Target, a YdeI/OmpD-associated family protein from Microbacterium (possibly a single domain): TELGVEIGDTVDATIDLDGDDRVTEVPADLAAALDAADVRDAFDALAPSRRTEIVRGVVEAKKSETRERRIQAAVDGLT

Starting binder, a nanobody: QVQLQESGGGLVQPGGSLRLSCAASGTTISDSTMGWYRQAPGKERELVASIHLDGSTKYAESVEGRFTISRDNVKNTLYLQMNSLKPEDTAMYYCRDILLDSWGQGTQVTVSS

Computed backbone of the complex, before any changes:
């Protein structure tokens, strides 16, 4: 039943050792706003749960105006 | 889920004082920028005071010197001490976790003329 492929070989290629757990999950519009306001480092320094809740609030917004307000709120809170 | 519960509003004479409280759950207020806002009838909601991650504070010009924002990280509670109250301070006062854009339901402050 084995095909002769070592799991270790595949796992090495797919291991995610990113020490910054949530960096890749920041939506592009939030990332752009944080960069434009020069507060991306402050965002990255937040407690992990805080970063997660900010991202969740942005991605869960149903209307574009709500999403934009939440992005601006995050920027305002870090400025 | 973040919940913010304001209390301490009421009716007070000009020159009086009130202390507003905002009990927070579902968020740790020391990990956020927290603020007090107010909205008088027919006016836009405005920032009154904020307290930032490093403990620094900001105030609207109209309240500076009379109002003090503070927090108790053990009780997870935000405060606004309001002294020398004026009729112009009459408004619904709201607590906000600014980073999360989360608001309380508000507490009414009425400075009677």
């Amino acid at each position: 039943t084995e095909l002769g492929v070592e799991i270790g070989d595949t796992v090495d290629a797919t291991i995610d050792l990113d020490g910054d757990d949530r960096v890749t999950e920041v939506p592009a519009d939030l990332a752009a706003a944080l960069d434009a306001a020069d507060v991306r480092d402050a965002f990255d320094a937040l407690a992990p749960s805080r970063r997660t809740e900010i991202v969740r609030g942005v991605v869960e917004a149903k209307k574009s105006e709500t999403r934009e307000r939440r992005i601006q709120a995050a920027v305002d809170g870090l400025t | 889920q973040v919940q913010l519960q304001e209390s301490g509003g009421g009716l007070v004479q000009p020159g009086g004082s009130l202390r507003l409280s905002c009990a927070a759950s579902g968020t740790t207020i020391s990990d956020s920028t927290m603020g007090w806002y107010r909205q008088a009838p027919g006016k836009e909601r405005e920032l009154v005071a904020s307290i930032h991650l490093d403990g620094s504070t900001k105030y609207a010009e109209s309240v500076e010197g009379r109002f003090t924002i503070s927090r108790d990280n053990v009780k997870n509670t935000l405060y606004l001490q309001m002294n020398s109250l004026k009729p112009e301070d009459t408004a619904m006062y709201y607590c906000r976790d600014i980073l999360l854009d989360s608001w309380g339901q508000g507490t009414q402050v009425t400075v009677s003329s």

The site is mostly helical. Target Arg50 hydrogen-bonds to Thr27, Thr28 and Asp31 in the binder's CDR1 loop and forms a salt bridge with Asp97 in CDR3. Binder Leu53, Leu99 and Leu100 rest on a largely nonpolar target surface that includes Leu46, Ile54 and Leu78.

Residues are numbered sequentially along each chain, not by an antibody scheme. All structures and binding changes here are computed, and none is confirmed by measurement. Every replacement is in the binder, and each mutant is compared with the parent sequence, the best design so far.

## Mutant 1

Problem: How do T28I in CDR1 and D97E and L99F in CDR3 fare together?

Solution: They are strongly disfavored by the calculation. Ile28 loses the backbone hydrogen bond to target Arg50, although Glu97 keeps the salt bridge. Phe99 trades target Ala74 for Ile54, and binder Leu53 leaves target Leu46. No single replacement can be blamed.

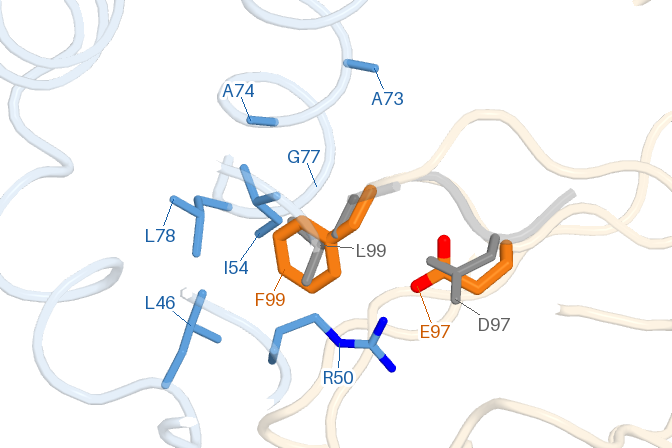
L99F and D97E near target Leu46, Arg50 and Ile54, with old side chains gray, new ones orange and target residues blue. Throughout, dashed lines are the polar contacts of just the one model drawn; some don't hold up in repeat predictions, and the text doesn't count them.

## Mutant 2

Problem: What follows from combining T28R, S32T and L100Q?

Solution: The mutant ranks far lower, with no reliable pose. Arg28 may be repelled by target Arg50, and polar Gln100 may poorly replace a leucine lying against target Arg50, Glu53 and Ile54. Their effects cannot be separated from that of Thr32.

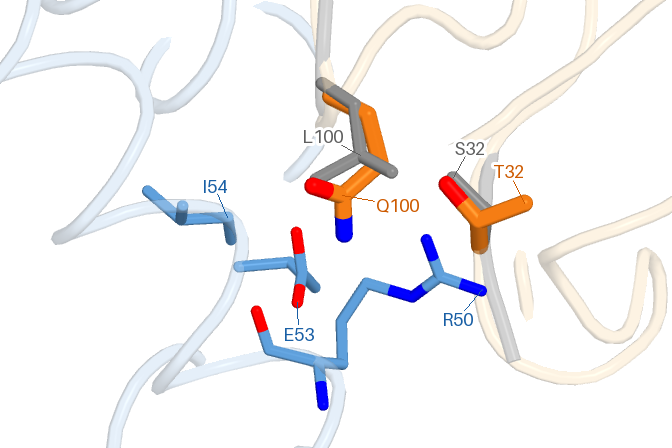
L100Q and S32T laid onto the parent's pose, near target Arg50, Glu53 and Ile54.

## Mutant 3

Problem: What does S32N in CDR1 do alone?

Solution: It is predicted to diminish binding sharply. Ser32 only grazes target Arg50, so its contacts do not explain why the mutant finds no dependable placement.

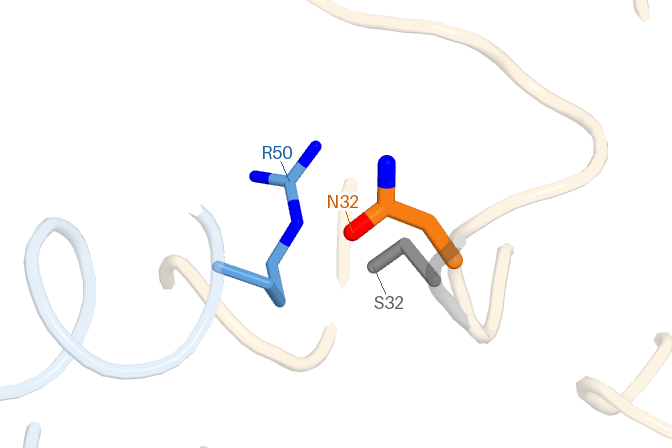
S32N beside target Arg50.

## Mutant 4

Problem: How does L99F fare by itself?

Solution: It is computed to be highly unfavorable, and the pose becomes uncertain. Leu99 nestles among target Leu46, Arg50, Ala74, Gly77 and Leu78, where a rigid ring may fit poorly in this binding orientation.

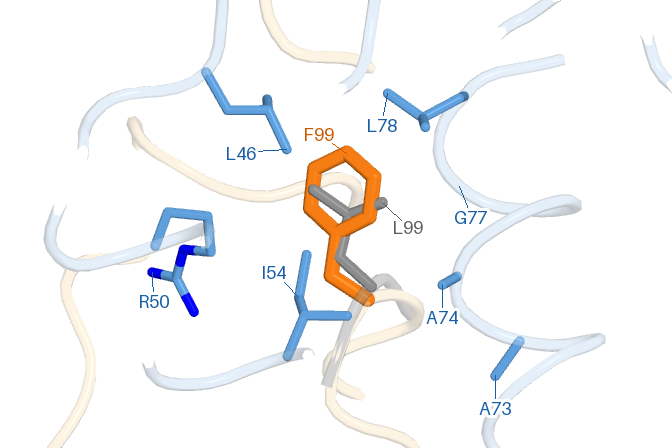
L99F among target Leu46, Arg50, Ala74 and Leu78.

## Mutant 5

Problem: What is the effect of D101E in CDR3?

Solution: The mutant ranks much lower and cannot be placed with confidence. Asp101 rests against target Ala73. Glutamate keeps the charge and adds only a methylene, so the size of the loss has no clear explanation.

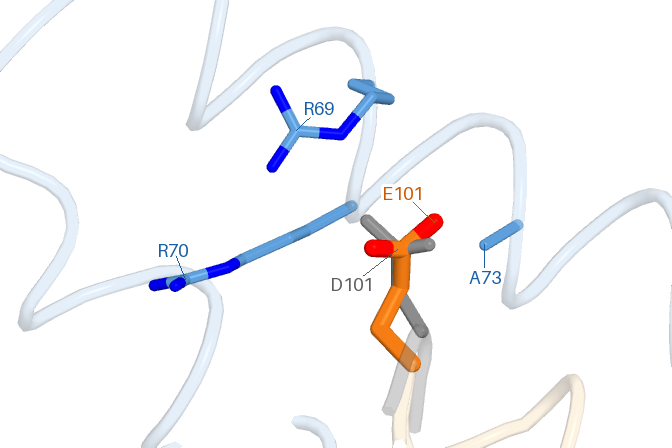
D101E near target Arg69, Arg70 and Ala73.

## Mutant 6

Problem: How does T33N in CDR1 compare with the parent sequence?

Solution: The calculation heavily disfavors it and yields no trustworthy pose. Thr33 lies against target Gly77 and hydrogen-bonds to its backbone. Asparagine can also donate a hydrogen bond, but may offer too little nonpolar surface here.

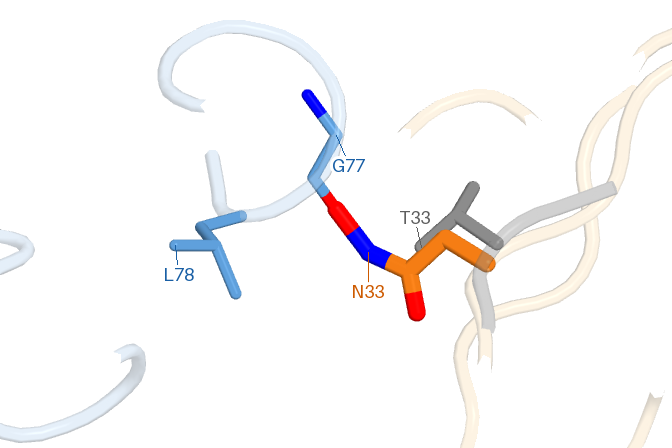
T33N beside target Gly77 and Leu78.

## Mutant 7

Problem: What happens when S32D adds a negative charge to CDR1?

Solution: Predicted binding drops steeply. Asp32 packs against target Arg50, and both it and binder Asp31 form salt bridges there. However, binder Thr28 and Asp31 lose their backbone hydrogen bonds to that arginine, and binder Leu53 leaves target Leu46. Charge pairing apparently cannot compensate.

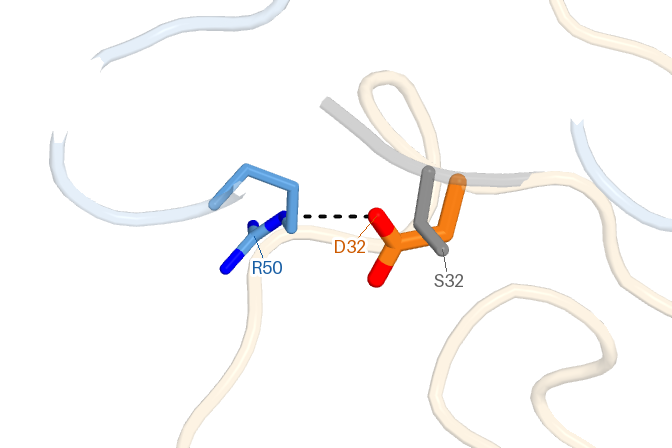
S32D beside target Arg50.

## Mutant 8

Problem: What does S32W do at the same position?

Solution: It is computed to be very unfavorable, leaving no convincing pose. Every replacement of Ser32 so far is larger and ranks lower, suggesting little room beside target Arg50 in this orientation.

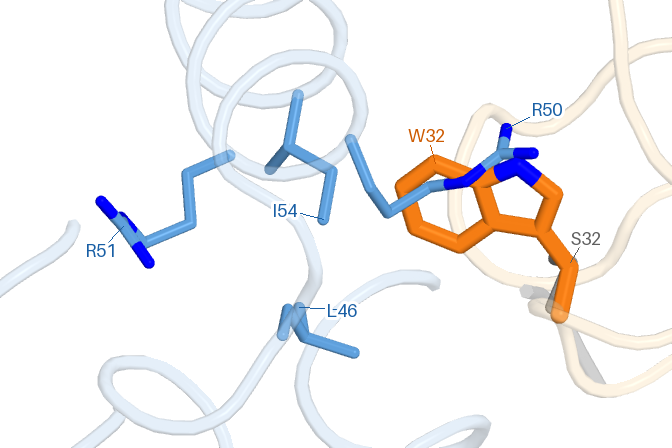
S32W laid onto the parent's pose, near target Leu46, Arg50, Arg51 and Ile54.

## Mutant 9

Problem: How do D31Q, S32N and T33Y fare together in CDR1?

Solution: The trio is favored by the calculation and is carried forward as the new parent sequence. The binder shifts on the target. Gln31 keeps the backbone hydrogen bond to target Arg50, while also touching target Leu46 and bonding to the backbone of target Ala47. Asn32 lies against the arginine. Tyr33 gives up threonine's hydrogen bond but spreads its ring over target Ala73, Asp76 and Gly77.

Binder Thr28 and Ser30 gain hydrogen bonds to target Arg50, while binder Thr27 and Asp97 let go of it. The backbones of binder Leu53 and target Gly77 now pair. S32N ranks far lower alone, so the gain seems to depend on one or both of its neighbors.

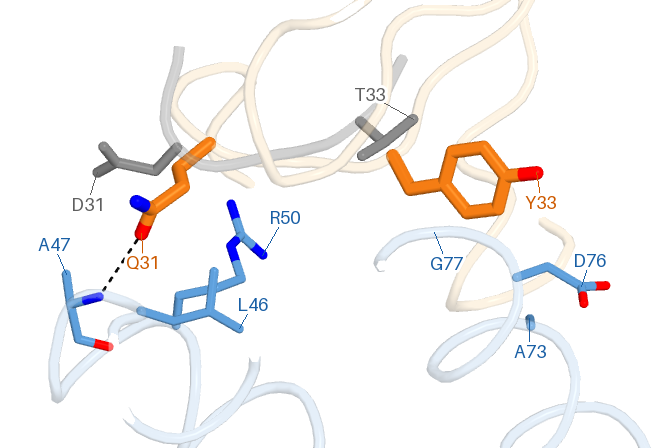
D31Q and T33Y near target Leu46, Ala47, Arg50, Ala73, Asp76 and Gly77.

## Mutant 10

Problem: What is the effect of S30R in CDR1?

Solution: It is predicted to diminish binding. Ser30 makes a backbone hydrogen bond to target Arg50, whereas Arg30 holds no lasting contact. Binder Thr28 also loses its bonds to that residue, although binder Asn32 gains one. Repulsion between the arginines may unsettle the loop.

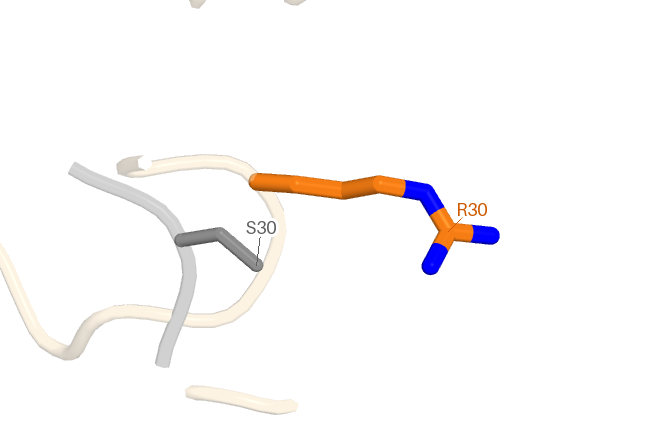
S30R, with no target residue near enough to draw.

## Mutant 11

Problem: How does L53M in CDR2 compare?

Solution: The ranking is essentially unchanged, and the parent sequence stays. Met53 preserves leucine's packing against target Leu46, Gly77 and Leu78 and its backbone bond to Gly77. It also reaches target Ile54, while binder Lys58 loses a hydrogen bond to target Thr79. Either flexible or branched nonpolar chains seem to serve.

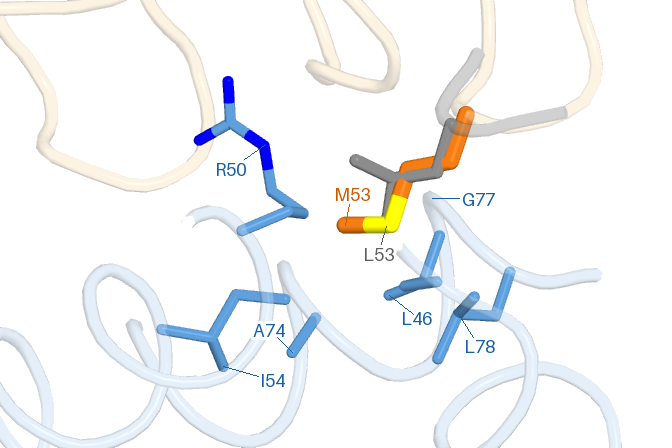
L53M among target Leu46, Ile54, Gly77 and Leu78.

## Mutant 12

Problem: What does L99F do in the current parent sequence?

Solution: It is predicted to boost binding and is kept. In the shifted pose, Leu99 touches target Ile54, Ala73 and Ala74. Phe99 leaves Ala73 but extends to target Gly57, Val58 and Arg70, and binder His52 settles against target Gly77. The same replacement is strongly disfavored in the starting design, so the shift probably brings the ring to a surface that can accommodate it.

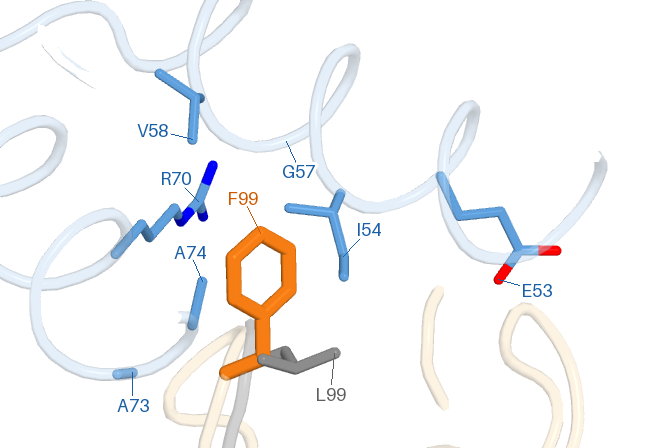
L99F among target Ile54, Gly57, Val58, Arg70 and Ala74.

## Mutant 13

Problem: How does L53R in CDR2 fare?

Solution: It ranks far lower, and no reliable pose emerges. Arginine would put a charge where leucine meets target Leu46 and Leu78, and burying it there is probably costly.

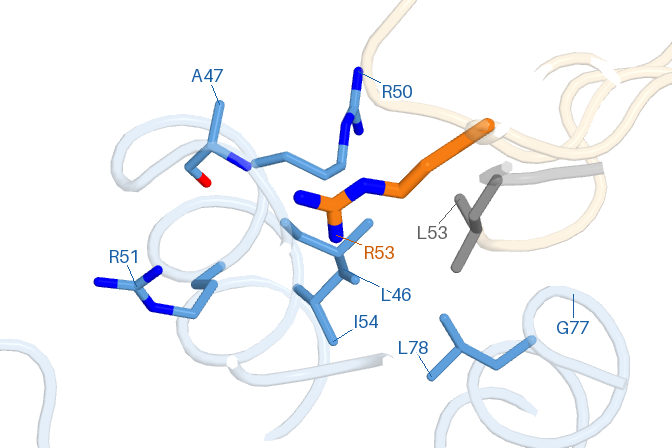
L53R laid onto the parent's pose, near target Leu46, Arg50 and Leu78.

## Mutant 14

Problem: What follows from Q31W in CDR1?

Solution: The replacement is strongly disfavored by the calculation. Gln31 hydrogen-bonds to target Ala47 and Arg50, but Trp31 makes no consistent contact, and binder Thr28 also releases the arginine. The bulky ring may displace this part of the loop.

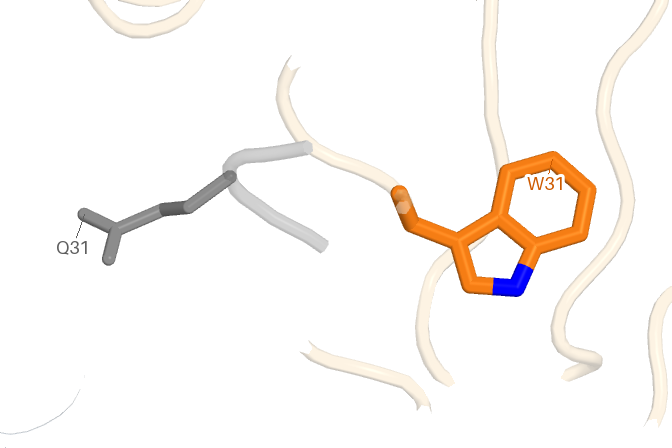
Q31W, with the parent laid onto the new pose and no target residue near enough to draw.

## Mutant 15

Problem: What is the effect of D54L in CDR2?

Solution: It is computed to be favorable and joins the parent sequence. Asp54 merely brushes target Gly77, whereas Leu54 packs against target Ala42, Leu46 and Leu78. Binder His52 also gains a hydrogen bond to the backbone of target Thr79. The gain likely comes from covering a nonpolar patch that a carboxylate suits poorly.

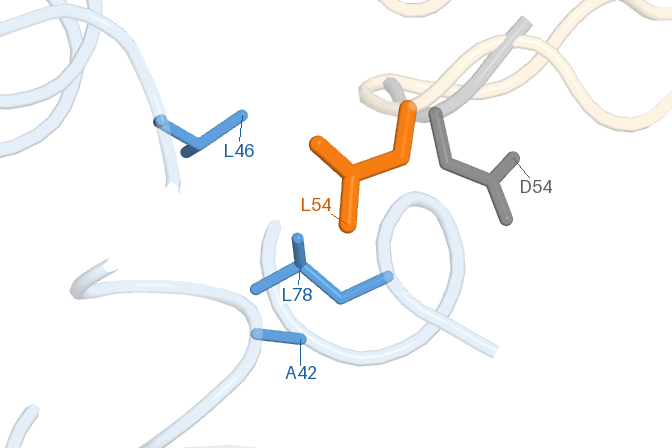
D54L against target Ala42, Leu46 and Leu78.

## Mutant 16

Problem: What happens when Q31D, Y33T and F99L restore three starting residues?

Solution: The mutant ranks much lower. The pose moves, Asp31 scarcely reaches target Arg50, and binder Thr28 and Ser30 lose their bonds to it. Thr33 regains its bond to target Gly77 but leaves target Ala73 and Asp76. Leu99 no longer covers target Gly57, Val58 and Arg70. Some starting contacts return, but Asn32 and Leu54 apparently cannot hold the newer arrangement alone.

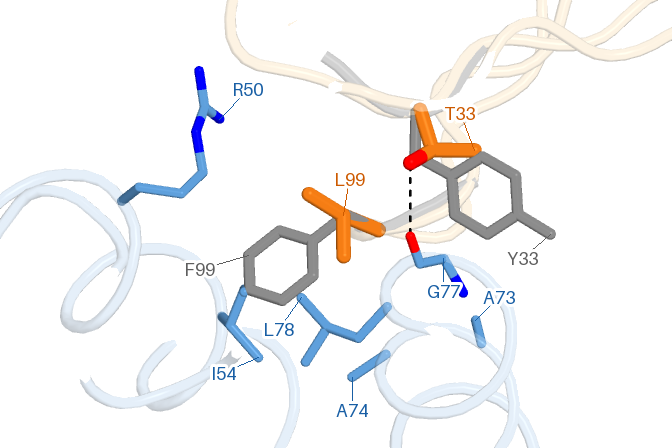
F99L and Y33T, with the parent laid onto the new pose, near target Ile54, Ala73, Gly77 and Leu78.

## Mutant 17

Problem: How does L53Q in CDR2 compare?

Solution: It is predicted to diminish binding greatly, with no dependable placement. Glutamine resembles the tolerated methionine in size but is polar. Together with L53R, this suggests that the surface at target Leu46 and Leu78 needs a nonpolar partner.

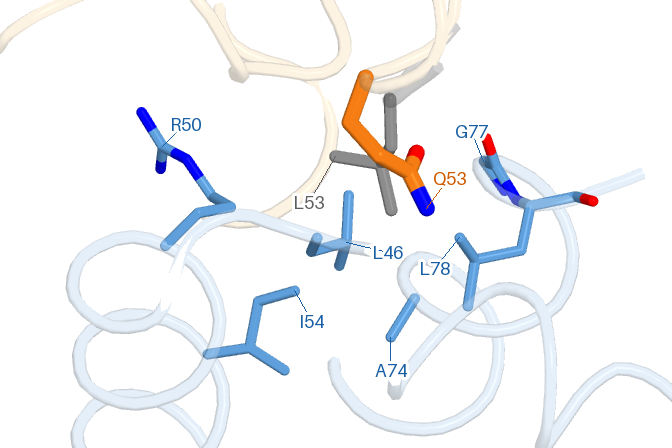
L53Q laid onto the parent's pose, near target Leu46, Ile54 and Leu78.

## The final design

Mutant 15 is the best overall, carrying D31Q, S32N, T33Y, D54L and L99F. It ranks far higher than the starting design, and its interface is predicted with confidence.

Final sequence: QVQLQESGGGLVQPGGSLRLSCAASGTTISQNYMGWYRQAPGKERELVASIHLLGSTKYAESVEGRFTISRDNVKNTLYLQMNSLKPEDTAMYYCRDIFLDSWGQGTQVTVSS

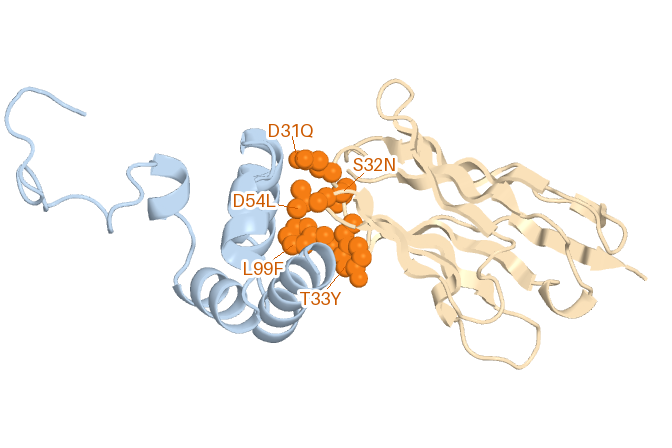
The final complex, with the target pale blue, the binder pale orange and side chains that differ from the start as orange spheres.

The predictions favor a binder that surrounds target Arg50 with neutral hydrogen-bonding groups, many from the backbone, as Thr28, Ser30 and Gln31 do. They favor nonpolar chains at binder positions 53 (leucine or methionine) and 54 (leucine) over target Leu46 and Leu78. Binder Tyr33, favored as a set with Gln31 and Asn32, covers target Ala73, Asp76 and Gly77. With that set in place, an aromatic ring at binder position 99 is favored against target Ile54, Gly57 and Val58.

The predictions argue against polar or charged side chains at binder position 53, arginine at 30 and tryptophan at 31. They also disfavor enlarging position 32 alone in the starting pose, even when that adds salt bridges to target Arg50.